# Mutating a minibinder against a Halobacillus litoralis protein

The target is the FAS1-like dehydratase domain-containing protein from Halobacillus litoralis.

Target sequence: MMVEEKWVDHTLESSSILVHPNEIPSFAEAIFLKDPIYYDVEAAKAHGYSHIPLPATMPVTFWKKFDIPWLDGLGGVIHAKQSFEYKTTLVADREYQATLSLDKVETKESSLVMMEFLHHTLSIYHLNVLQCKVYTTLIVKGGESP

Starting binder sequence: QEFYTEVKGPDGKTRSSAELEAGGVDVSGMSEEEQLALVKEVMKRAKKFYPDDPLIQQAIAAALSVKGKYWPLAALEQ

All structures and binding effects here are computed predictions that only experiments could confirm.

## Glutamate 6 to aspartate and phenylalanine 49 to lysine

Would this mutant bind less well than the starting design, our current lead? Yes, it is predicted to.

The binder's strand position 6 keeps its backbone hydrogen bonds with target Gln82 and Phe84. In the first helix, Lys49 hydrogen-bonds to target Ser26 but loses the ring's contact with Ala30. Lost packing or aspartate's weaker preference for strands could be responsible.

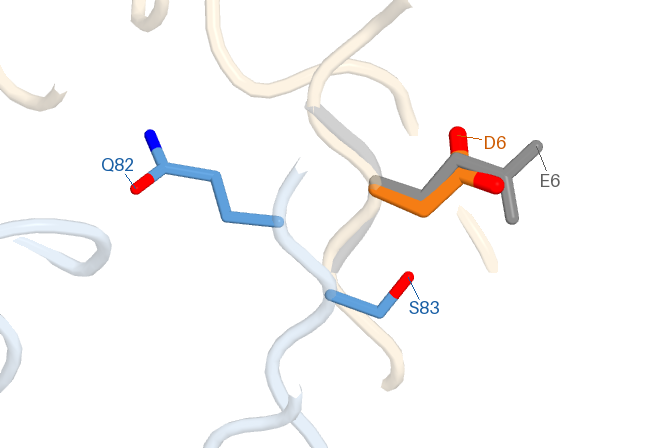
Glutamate 6 to aspartate by target Gln82 and Ser83, with the old side chain gray, the new orange and target residues blue. In every panel, a dashed line is a polar contact in that particular model; the description keeps to bonds found in a majority of the models.

## Glutamate 6 to glycine and glutamine 58 to serine

Were the binder to carry these mutations, how would it fare? Far worse than the current lead, the prediction says.

The mutant cannot be placed reliably on the target. Glycine may make the strand too flexible, while serine, in the second helix, may fall short of the backbone of target Val77 and His79, where Gln58 hydrogen-bonds.

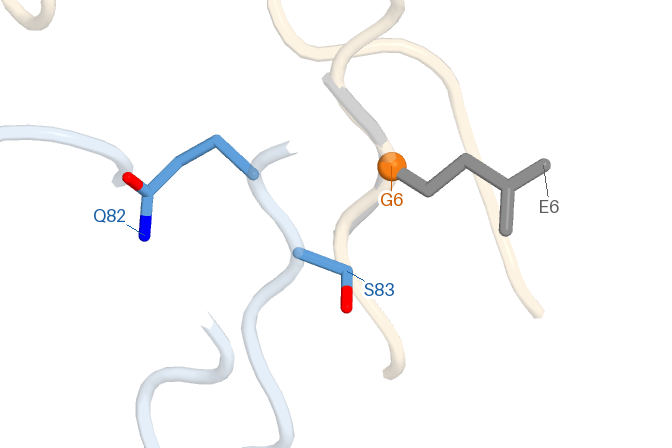
Glutamate 6 to glycine by target Gln82 and Ser83.

## Threonine 5 to valine

How does threonine 5 to valine stack up against the current lead? Behind it in predicted binding.

The binder's Thr5, in the strand, touches target Phe84 and hydrogen-bonds to Gln82. Valine has a similar shape but no hydroxyl, so that bond probably matters, although the mutant's placement is too uncertain to confirm this.

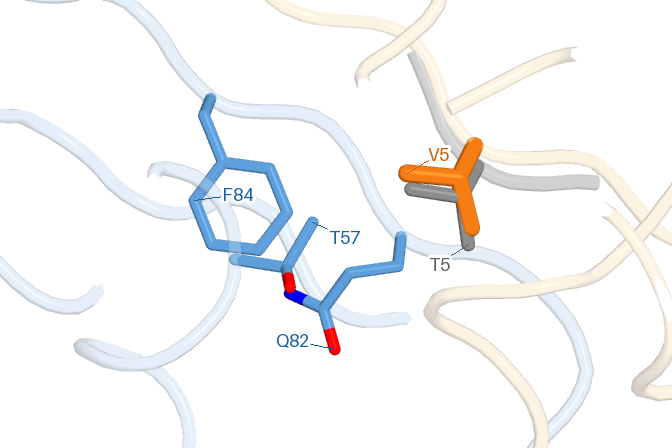
Threonine 5 to valine by target Thr57, Gln82 and Phe84.

## Leucine 20 to valine and arginine 45 to glutamate

Up, down or flat: where does predicted binding go with this pair? Sharply down.

Binder loop residue Leu20 only grazes target Leu33, whereas Arg45, in the first helix, lies against target Ala30 and Phe32 and hydrogen-bonds to Glu29's backbone. Glutamate cannot donate that bond and might repel Glu29, but no dependable complex emerges to check.

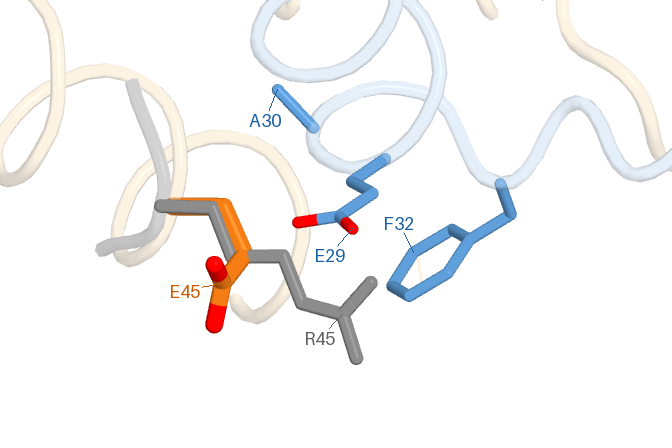
Arginine 45 to glutamate by target Glu29, Ala30 and Phe32.

## Leucine 55 to methionine and alanine 59 to leucine

Do these mutations help or hurt binding? They are predicted to hurt.

In the binder's second helix, Leu55 meets target Val77 and Leu138, and Ala59 meets target Val60 and His79. Longer side chains may disturb that fit, though how the mutant sits remains unresolved.

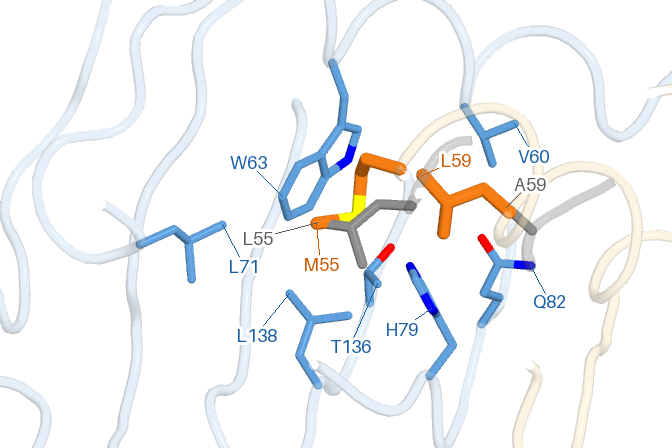
Leucine 55 to methionine and alanine 59 to leucine by target Val60, His79 and Leu138.

## Lysine 8 to serine and isoleucine 56 to tyrosine

Would this pair tighten or loosen the grip on the target? Loosen it, by prediction.

The binder's Lys8, in the strand, lies along target Glu85, and Ile56, in the second helix, against target Thr61 and Lys64. Serine removes a complementary charge and tyrosine may crowd the helix, but the mutant has no trustworthy placement to show either.

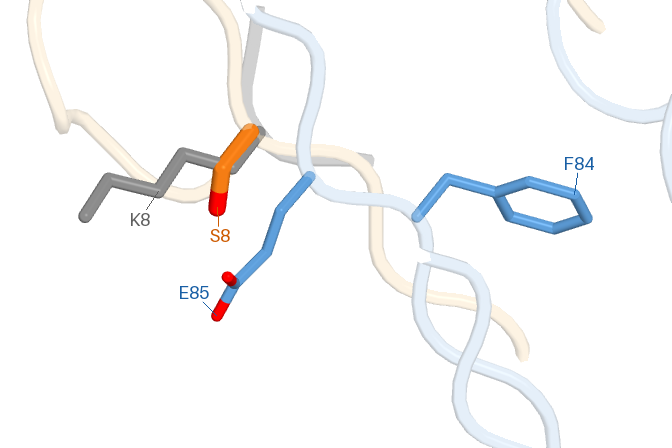
Lysine 8 to serine by target Phe84 and Glu85.

## Isoleucine 56 to serine

Would isoleucine 56 to serine bind less well than the current lead? No, about as well in the prediction, and it is not kept.

Binder Ser56 only brushes target Val60 and Thr61, and binder Asp53 loses its salt bridge to target Lys64. New packing between binder Leu55 and target Trp63 may compensate.

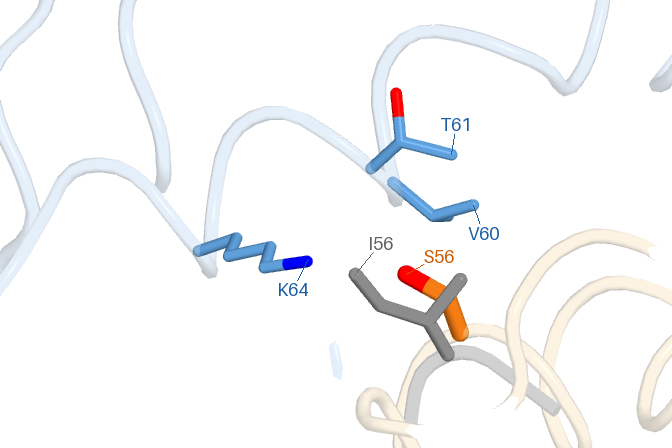
Isoleucine 56 to serine by target Val60, Thr61 and Lys64.

## Glutamate 21 to lysine and valine 42 to serine

How would a binder carrying these mutations fare against the target? It is predicted to do better, and becomes the current lead.

Binder loop residue Glu21 hydrogen-bonds to the backbone of target Ala56 and Thr57, while lysine merely grazes Leu33. In the first helix, Ser42 keeps valine's contact with target Phe32 and adds a hydrogen bond to Ala30's backbone. That bond may outweigh the losses, but neither mutation is tested alone.

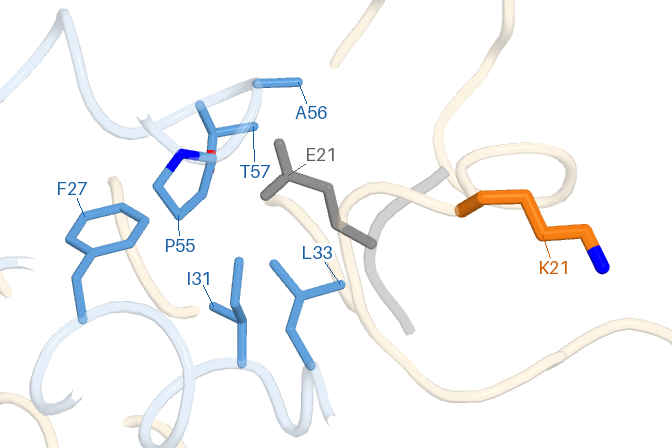
Glutamate 21 to lysine by target Leu33, Ala56 and Thr57.

## Alanine 46 to arginine and alanine 63 to threonine

How does this mutant compare with the current lead? Roughly level in computed binding, so neither mutation stays.

In the binder's second helix, Thr63 improves on alanine's faint contact, touching target Ile31 and hydrogen-bonding to Thr57 and Gln82. In the first, Arg46 finds no lasting partner and Ser42 loses its bond to target Ala30. The effects may cancel.

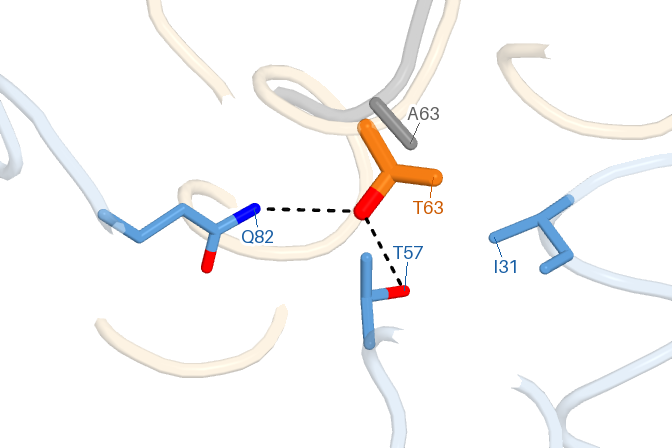
Alanine 63 to threonine by target Ile31, Thr57 and Gln82.

## Leucine 38 to methionine

Does leucine 38 to methionine send predicted binding up, down or nowhere? It stays flat, and leucine remains.

Either side chain reaches from the binder's first helix to target Phe32, suggesting that this spot accepts similarly sized hydrophobic residues.

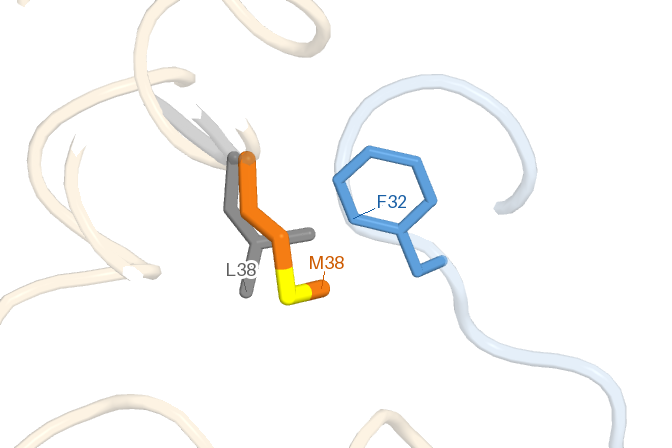
Leucine 38 to methionine by target Phe32.

## Glutamine 1 to tyrosine and alanine 62 to glycine

Does this pair help or hurt? Neither, by prediction, so the current lead stands.

At the binder's tip, Tyr1 rests on target Phe117 and Ile139, where glutamine made only glancing contacts. In the second helix, Gly62 gives up alanine's light touch on target His79 and Gln82. Glycine's flexibility might offset the added packing.

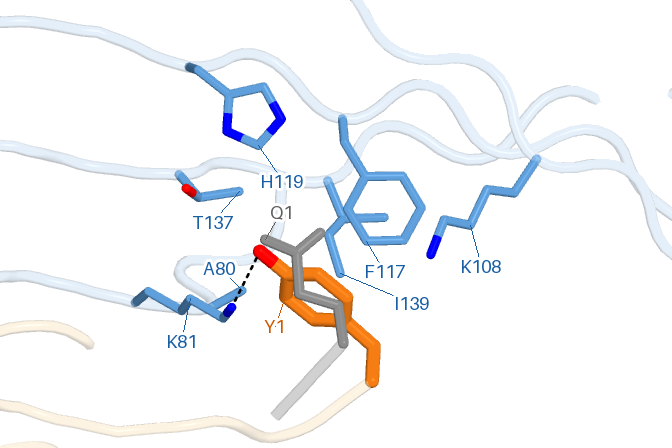
Glutamine 1 to tyrosine by target Lys108, Phe117 and Ile139.

## Lysine 21 to glycine and tyrosine 70 to lysine

Would these mutations tighten or loosen the grip? They are predicted to tighten it, and both join the current lead.

Both lie in binder loops, and their own contacts explain little: position 21 still skims target Leu33, and position 70 has no steady partner. Elsewhere, binder Phe3, Ile60 and Ala63 gain packing against target His79, Thr61 and Ile31 respectively, while binder Tyr50 and Ala59 lose contacts. The benefit may be indirect.

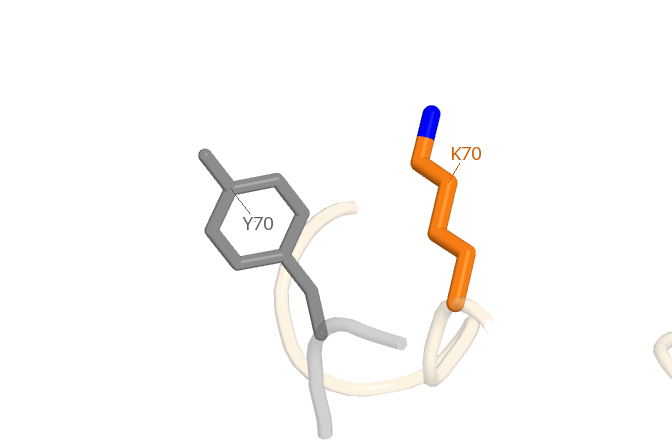
Tyrosine 70 to lysine, with the old binder overlaid on the new pose and no target residue near enough to draw.

## Glutamate 2 to tyrosine and serine 42 to methionine

Would this mutant bind less well than the current lead? Yes, far less well in the prediction.

In the binder's opening loop, Tyr2 loses glutamate's salt bridge to target Lys108, its packing against Phe117 and its backbone bond with Lys81. Binder Met42 touches target Ile31 and Phe32 but forfeits the hydrogen bond to Ala30. Either mutation could drive the drop.

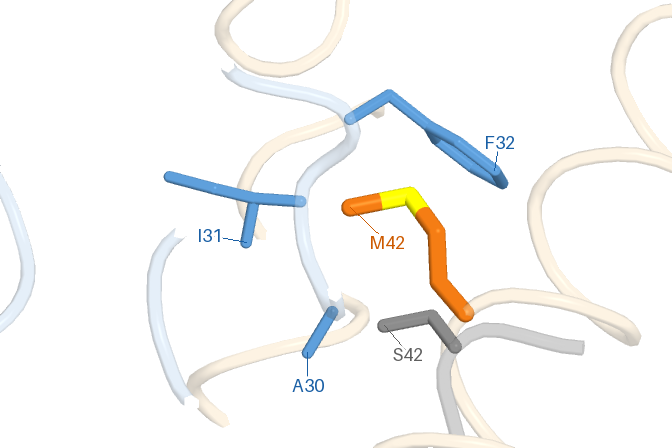
Serine 42 to methionine by target Ala30, Ile31 and Phe32.

## Alanine 62 to valine and alanine 63 to glutamate

Were the binder to carry this pair, how would it fare? It is expected to do worse than the current lead.

Binder Val62, like alanine, hardly reaches the target. Glu63 adds a hydrogen bond to target Thr57 but puts a charge against hydrophobic Ile31, which may cost more than the bond returns. Contacts also shift elsewhere, blurring the cause.

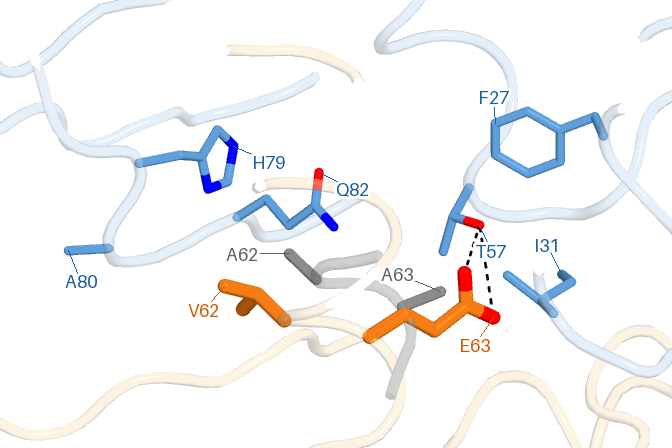
Alanine 62 to valine and alanine 63 to glutamate by target Ile31, Thr57 and His79.

## Phenylalanine 3 to methionine

How does phenylalanine 3 to methionine stack up against the current lead? Behind it in modelled binding.

From the binder's opening loop, Phe3 covers target Ile78, His79, Ala80 and Ile139. Methionine retains only Ala80, suggesting that the broad ring matters beyond simple hydrophobicity.

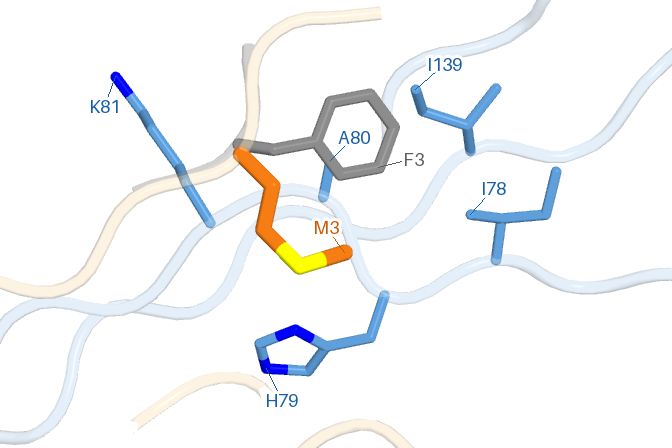
Phenylalanine 3 to methionine by target Ile78, His79, Ala80 and Ile139.

## Phenylalanine 3 to lysine

Up, down or flat: how does phenylalanine 3 to lysine move predicted binding? Down.

Binder Lys3 hydrogen-bonds to the backbone of target His79 but loses the ring's packing. As with methionine, a slender chain seems a poor cover for this largely nonpolar patch.

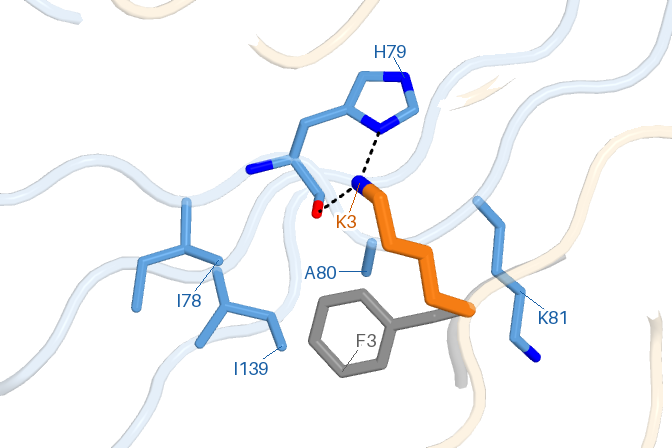
Phenylalanine 3 to lysine by target Ile78, His79, Ala80 and Ile139.

## Tyrosine 4 to lysine and alanine 59 to arginine

Do these mutations help or hurt? They hurt predicted binding.

In the binder's strand, Lys4 keeps its backbone pairing but loses tyrosine's hydrogen bond to target Lys81, now a like-charged neighbor. Binder Arg59 newly reaches target Trp63 and Thr136, yet binder Phe3, Ser42 and Gln58 lose contacts. Repulsion or crowding may be responsible.

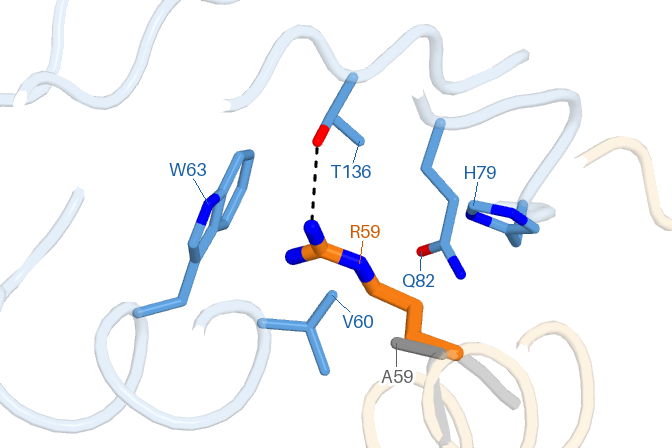
Alanine 59 to arginine by target Val60, Trp63, His79 and Thr136.

## Valine 7 to isoleucine

Would valine 7 to isoleucine tighten or loosen the grip? It is predicted to tighten it, and this mutant becomes the current lead.

In the binder's strand, Ile7 meets the same target residues as valine: Ala56, Phe84 and Tyr86. Its extra carbon probably fills the space better while keeping the branched shape that suits strands. Elsewhere, binder Val25 regains target Phe32, and binder Gln58 loses packing against target His79.

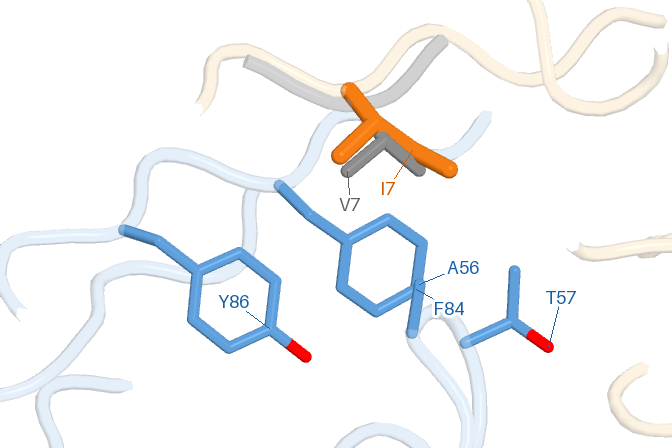
Valine 7 to isoleucine by target Ala56, Phe84 and Tyr86.

## Tyrosine 4 to threonine and phenylalanine 49 to glutamine

Would this mutant bind less well than the current lead? Yes, by a large predicted margin.

Binder Thr4 keeps its backbone bond with target Gln82 but no longer lies against Lys81, and binder Gln49 loses the ring's contact with target Ser26. The binder also sits differently, so these rings may help orient it.

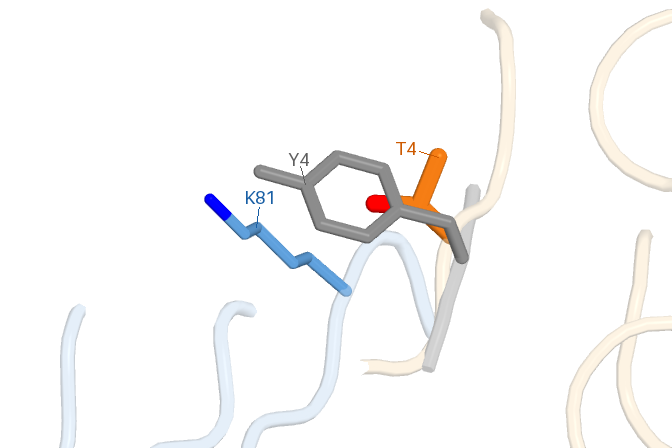
Tyrosine 4 to threonine by target Lys81.

## What this target wants from a binder

The best design carries valine 7 to isoleucine, glutamate 21 to glycine (by way of lysine), valine 42 to serine and tyrosine 70 to lysine. It is predicted to bind far better than the start, with a confidently modelled interface.

Final binder sequence: QEFYTEIKGPDGKTRSSAELGAGGVDVSGMSEEEQLALVKESMKRAKKFYPDDPLIQQAIAAALSVKGKKWPLAALEQ

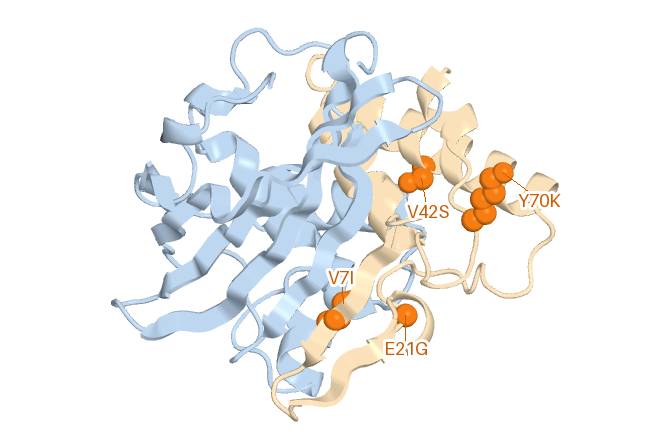
The final complex, with the target pale blue, the binder pale orange and side chains that differ from the start as orange spheres.

The predictions favor a binder strand, residues 4 to 8, whose backbone pairs with target Gln82, Phe84 and Tyr86. Single mutations give the clearest guidance here: an aromatic ring at binder position 3, threonine's hydroxyl at 5 and isoleucine over valine at 7.

Around target Ala30 and Phe32, the favored binder has leucine or methionine at 38, serine at 42 and arginine at 45. It also keeps Glu2 and Lys8 opposite target Lys108 and Glu85, rings at 4 and 49, and Leu55, Gln58 and a small Ala59 near target His79. Apart from position 38, these preferences rest on paired mutations and are less certain, as are binder Gly21 and Lys70.

With the same caution, the predictions discourage glycine or aspartate at binder position 6, bulk at 59 and negative charge at 45 or 63. They favor preserving the existing fit, since an added hydrogen bond often brings no gain when other contacts are lost.